Client: The serine that normally carries the phosphopantetheine arm of bacterial acyl carrier protein lies in the site my minibinder addresses.

The target is MSDTAEKVKKIVVEHLGVEESKVTPEASFIDDLGADSLDTVELVMAFEEAFGVEIPDDAAEKITTVKDAIDYIEAQKAA

The starting binder is PSEEEIEEIIEKLTEAIAFIILLKLRRILRRYIRRYMPGVSPSEEREIILAVLYSVYDTMRSIVKSIVRRIVGEAQ

This is the structural model for those sequences.
Amino acid sequence: MSDTAEKVKKIVVEHLGVEESKVTPEASFIDDLGADSLDTVELVMAFEEAFGVEIPDDAAEKITTVKDAIDYIEAQKAA
Amino acid sequence: PSEEEIEEIIEKLTEAIAFIILLKLRRILRRYIRRYMPGVSPSEEREIILAVLYSVYDTMRSIVKSIVRRIVGEAQ
Repeated sequence: MSDTAEKVKKIVVEHLGVEESKVTPEASFIDDLGADSLDTVELVMAFEEAFGVEIPDDAAEKITTVKDAIDYIEAQKAA
Repeated sequence: PSEEEIEEIIEKLTEAIAFIILLKLRRILRRYIRRYMPGVSPSEEREIILAVLYSVYDTMRSIVKSIVRRIVGEAQ
């Protein structure tokens, strides 16, 4: 598990209050982790702050699973 | 439709509308705060944005609830 993946998991656990074991790459924030739309937007903002990236609206719309967040952030680090 | 089905419809419609609106609003608010209120710290900026987003989300849910229940009541 990459440093990015571990940080994303910790942020999700902190913001959603879910068990760490439920935060798998395939887990959907809304469908699997119980997030509503506000929680998901707050998560996007938390990811931006933690990793020093900007997530445009178009990209944020496509971030629905934990893996989606990890993939986006890692793509930004490589740039 | 049952009361549970009505509640589910309200929730799903609220979430379908809210996500995109809240995403766009967060960037609009961030842009305005940084342009017009540059003395605001990053933590204050986040507090302001989230407070507005919470209020807008609650308002949207209330509006969707009222509309859905009126439509269901008018279907008689």

Consultant: Every structure and outcome here is a computed prediction, with no experimental confirmation.

Client: Does the binder attach better with lysine in place of Arg30 and phenylalanine in place of Leu50?

Consultant: No, it is predicted to attach about as before, so the starting design stays. On the binder's first helix, Lys30 pairs with target Glu54 as well as Glu48. On the second, Phe50 adds target Leu38 to its packing. Losses elsewhere, including binder Arg27's salt bridge, may offset these gains.

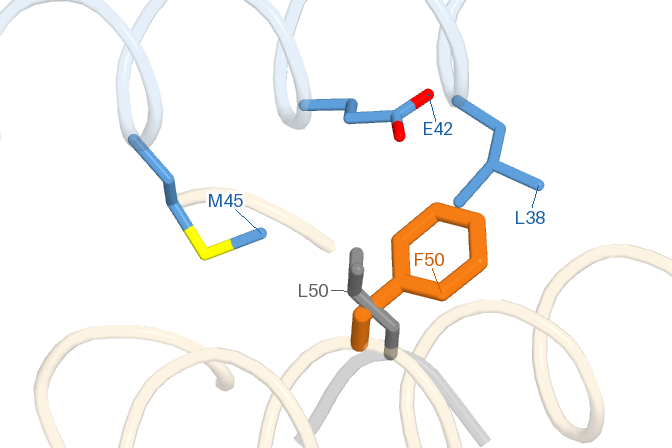
Phenylalanine (orange) in place of Leu50 (gray), with target Leu38, Glu42 and Met45 (blue). Throughout, dashed lines are the polar contacts of just the one model drawn; only those that persist from model to model count as bonds in the text.

Client: Could methionine in place of Leu23 and glutamine in place of Tyr54 cost the binder some grip?

Consultant: No, the modelled grip stays about the same, and neither is kept. Met23 reaches further, to target Thr40 and Val44, and Gln54 still touches target Leu38, but binder Arg26 loses its salt bridge to target Asp57.

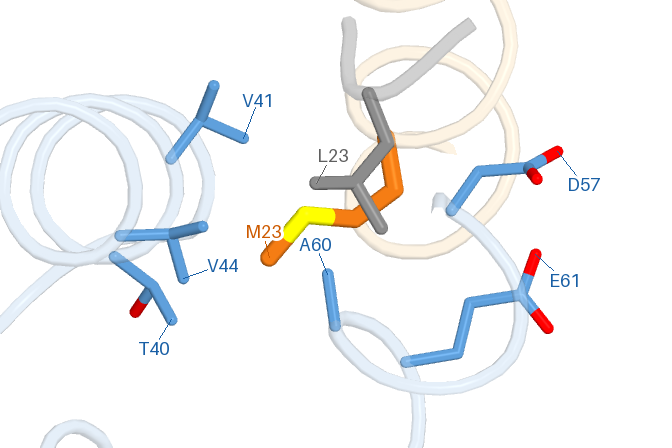
Methionine in place of Leu23, with target Thr40, Val41, Val44, Ala60 and Glu61.

Client: Tell me whether the variant with isoleucine in place of Arg46 gains or loses affinity.

Consultant: Neither; predicted affinity is essentially unchanged, so arginine stays. This second-helix position trades a salt bridge with target Glu49 for packing against Met45 and Glu49, apparently an even exchange.

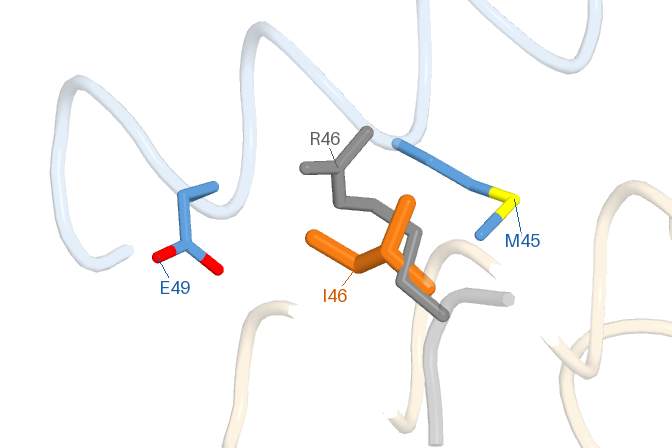
Isoleucine in place of Arg46, with target Met45 and Glu49.

Client: Good or bad for binding: alanine in place of Lys24 and arginine in place of Tyr54?

Consultant: Good, by prediction, and this becomes the best design so far. Position 24 still only grazes target Asp57, and Arg54 lies against target Leu38 as tyrosine did. Arginine may suit this acidic surface, but the contacts offer no clear explanation, and neither substitution can be credited alone.

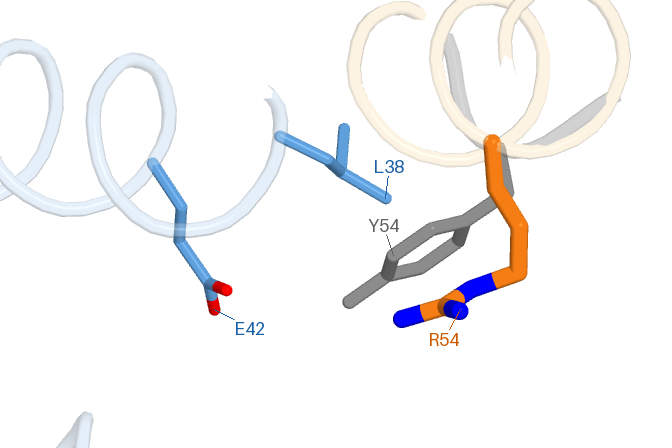
Arginine in place of Tyr54, with target Leu38 and Glu42.

Client: Does isoleucine in place of Glu15, with glycine in place of Pro38, weaken the interaction?

Consultant: Yes, the computed interaction weakens, and both are dropped. In the first helix, Glu15 rests against target Asp36 and hydrogen-bonds to the side chain and backbone of target Ser37. Isoleucine can bond only through its own backbone. Binder position 38, in a loop, has no lasting contact either way, though glycine could loosen the fold.

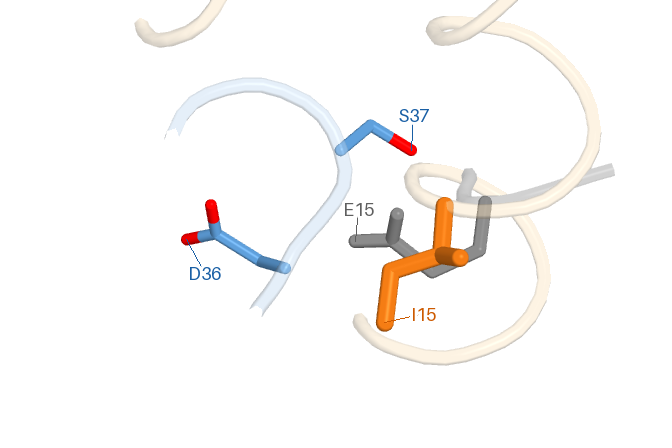
Isoleucine in place of Glu15, with target Asp36 and Ser37.

Client: Does the binder attach better with glutamate in place of Leu50 and histidine in place of Tyr57?

Consultant: Yes, it is predicted to attach better, and both join the best design so far. Glu50 keeps leucine's packing against target Glu42 and Met45 despite the nearby like charge, while position 57 moves from target Asp36 to Leu38. Binder Arg54 gains a salt bridge to Glu42, which may ease the repulsion.

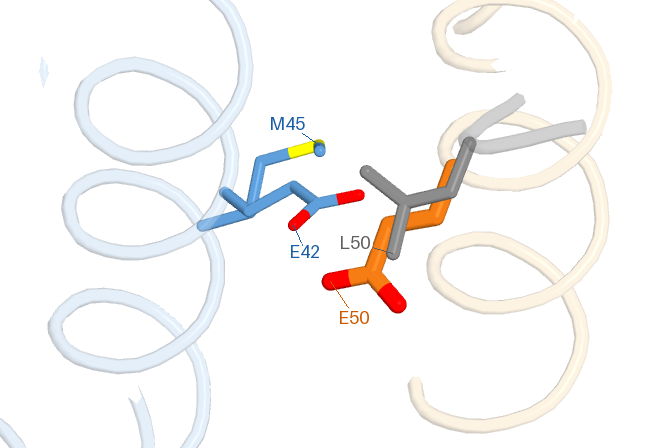
Glutamate in place of Leu50, with target Glu42 and Met45.

Client: Could histidine in place of Arg26 cost some grip?

Consultant: Yes, the modelled grip loosens greatly, so arginine stays. From the first helix, it forms salt bridges with target Glu48 and Asp57 and a hydrogen bond to the backbone of target Ile55. Histidine keeps only the packing against target Val41 and Met45, probably because it is shorter and mostly uncharged.

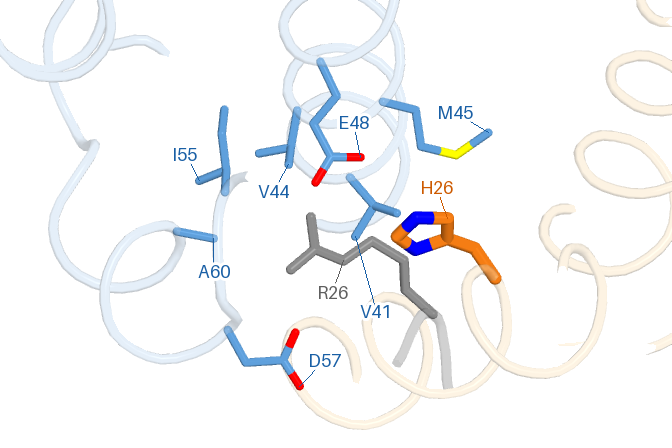
Histidine in place of Arg26, with target Val41, Met45, Glu48, Ile55 and Asp57.

Client: Is affinity gained or lost with valine in place of Leu22 and tryptophan in place of Arg46?

Consultant: Much predicted affinity is lost, and the step is discarded. Position 22 shifts from target Ser37 and Leu38 to Val41. Trp46 touches target His15 and Met45 but gives up the Glu49 salt bridge. Isoleucine lost that bridge without harm earlier, so tryptophan's bulk or the shorter valine seems a likelier cause.

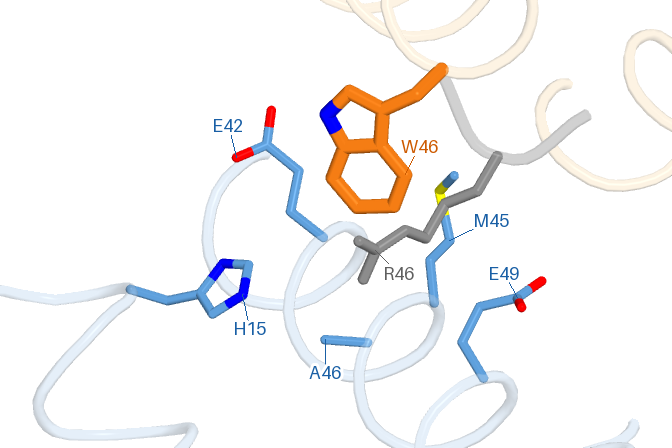
Tryptophan in place of Arg46, with target His15, Met45, Ala46 and Glu49.

Client: Good or bad for binding: aspartate in place of Glu15?

Consultant: Bad, in the prediction, so it is dropped. Aspartate keeps the charge and some hydrogen bonding to target Ser37, but loses the bond to that serine's backbone and the packing against Asp36 and Ser37. Reach appears to matter.

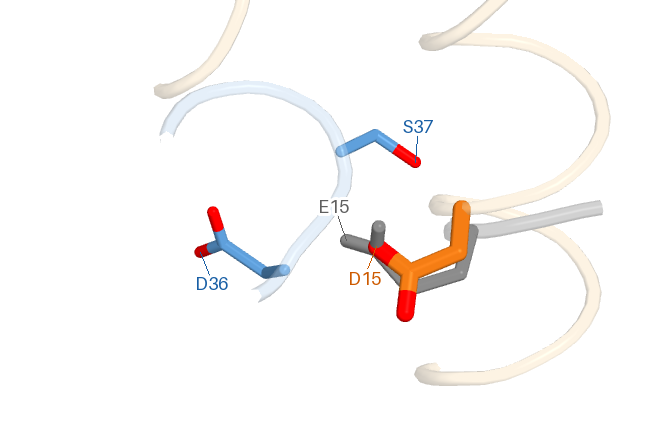
Aspartate in place of Glu15, with target Asp36 and Ser37.

Client: Does methionine in place of Leu22 weaken the interaction?

Consultant: Yes, it is expected to, and leucine stays. Leucine sits against target Ser37 and Leu38, whereas methionine meets only Leu38. Leucine's branched shape may fill this spot better.

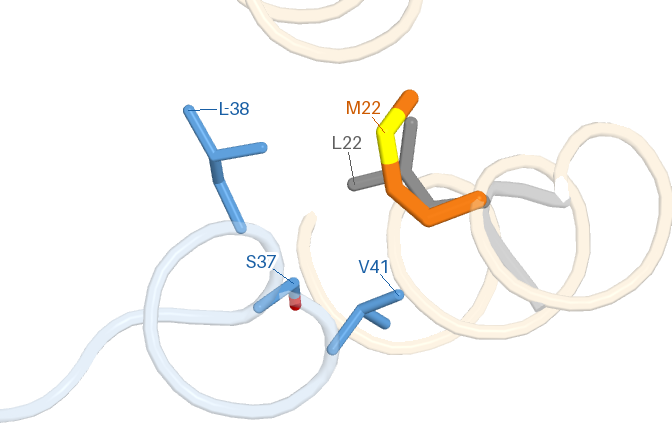
Methionine in place of Leu22, with target Ser37, Leu38 and Val41.

Client: Does the binder attach better with threonine in place of Glu15?

Consultant: No, it is predicted to attach less well, so glutamate remains. Threonine bonds to target Ser37 only through its own backbone and leaves Asp36 untouched. Its hydroxyl probably cannot reach far enough.

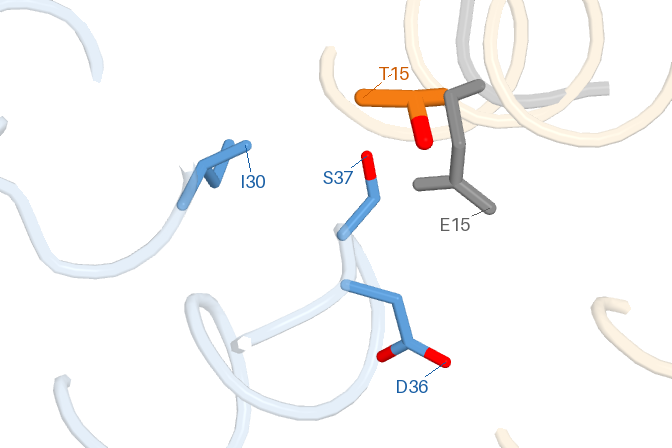
Threonine in place of Glu15, with target Ile30, Asp36 and Ser37.

Client: Could asparagine in place of Glu15 and histidine in place of Arg27 cost some grip?

Consultant: Yes, the computed grip loosens, and neither is kept. Asparagine preserves the hydrogen bonds to target Ser37, while His27 loses the salt bridge to target Asp57 and hardly meets it. That loss may contribute, but this step cannot separate the substitutions.

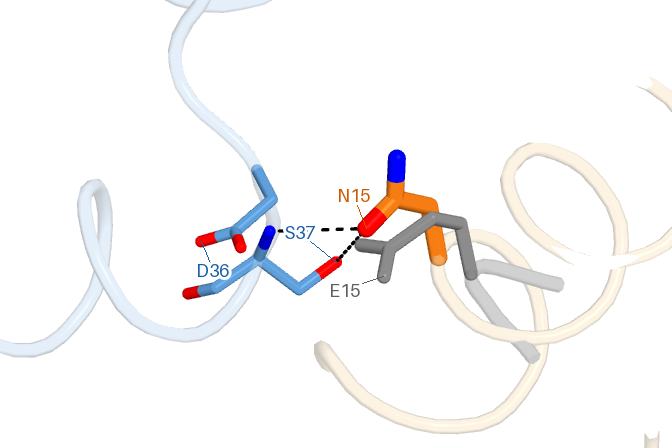
Asparagine in place of Glu15, with target Asp36 and Ser37.

Client: Tell me whether tyrosine in place of Leu53 gains or loses affinity.

Consultant: It loses a great deal of predicted affinity and is rejected. Leucine reaches from the second helix to target Val41. With tyrosine, the binder cannot be placed reliably, so crowding by the larger ring is only a guess.

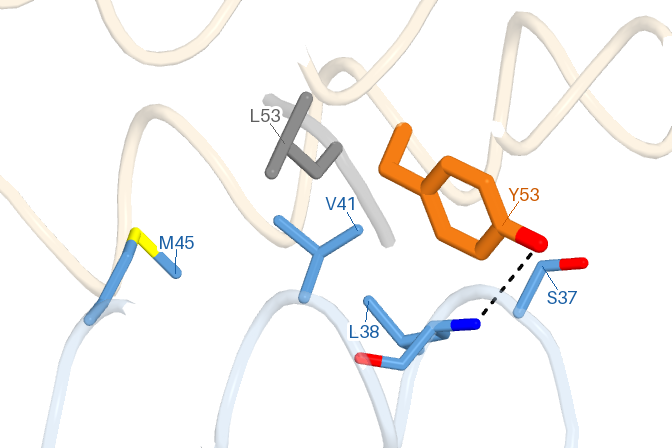
Tyrosine in place of Leu53, with target Ser37, Leu38, Val41 and Met45.

Client: Good or bad for binding: glutamine in place of Phe19 and serine in place of Leu22?

Consultant: Very bad, as modelled, and both are dropped. The original first-helix pair covers target Ser37, Leu38, Thr40, Val41 and Glu61. The new arrangement is too uncertain to describe, but polar replacements plausibly remove needed hydrophobic packing.

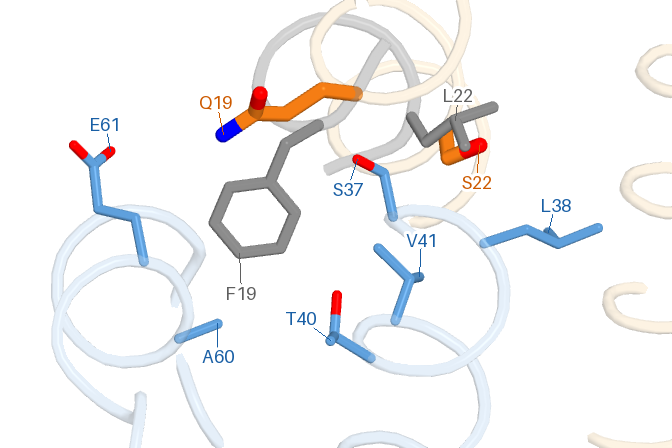
Glutamine and serine in place of Phe19 and Leu22, with target Ser37, Leu38, Thr40 and Val41.

Client: Does lysine in place of Glu15 weaken the interaction?

Consultant: Yes, the predicted interaction weakens, so glutamate stays. Lysine removes the like charge beside target Asp36 and touches target Ile30, but gives up the side-chain hydrogen bonds to Ser37. Those seem worth more than the relief from repulsion.

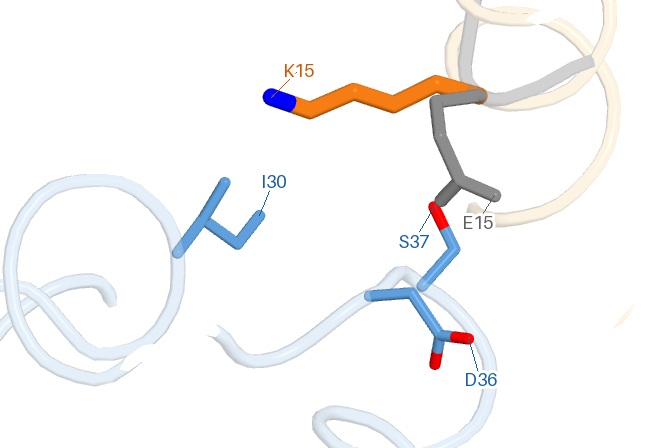
Lysine in place of Glu15, with target Ile30, Asp36 and Ser37.

Client: Does the binder attach better with leucine in place of Phe19?

Consultant: Yes, it is predicted to attach far better, and leucine is kept. It retains target Thr40, loses Val41 and Glu61, and gains a backbone hydrogen bond to Ser37, as does binder Glu15. A smaller side chain that is still hydrophobic may let the helix settle against the serine.

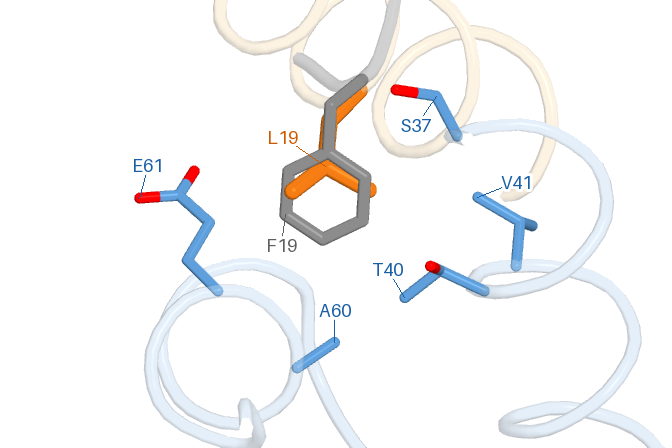
Leucine in place of Phe19, with target Ser37, Thr40, Val41 and Glu61.

Client: Which design is best overall?

Consultant: That one, carrying Leu19, Ala24, Glu50, Arg54 and His57. Its predicted binding is far better than the starting design's, and its interface is modelled with confidence.

Its sequence is PSEEEIEEIIEKLTEAIALIILLALRRILRRYIRRYMPGVSPSEEREIIEAVLRSVHDTMRSIVKSIVRRIVGEAQ

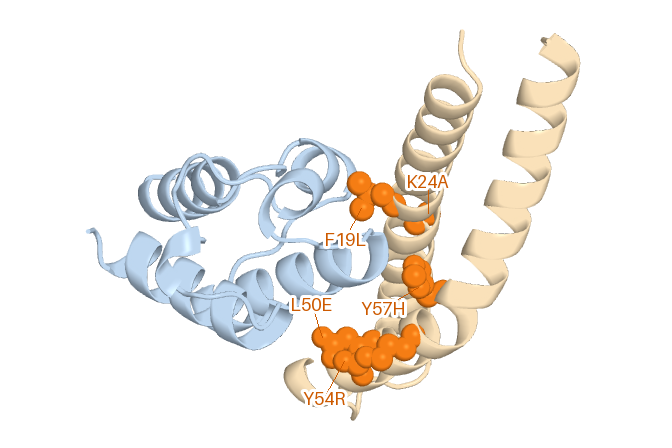
The whole final complex, with the target pale blue, the binder pale orange and side chains that differ from the start as orange spheres.

Client: What does this target want from a binder?

Consultant: The predictions favor hydrogen bonds around target Ser37, best supplied by glutamate at binder position 15 together with the nearby backbone. They favor leucines at binder positions 19, 22 and 53 over the patch around target Leu38, Thr40 and Val41. For the acidic rim, they favor binder Arg26 reaching target Glu48 and Asp57, probably supported by binder Arg27 and Arg54.

Binder positions 23, 30, 46 and 50 tolerate some change, and Ala24, Glu50, Arg54 and His57 have support only from paired substitutions. The predictions argue against shortening Glu15 or reversing its charge, swapping Arg26 for histidine, placing large rings at 19 or 53, and making 19 and 22 polar together.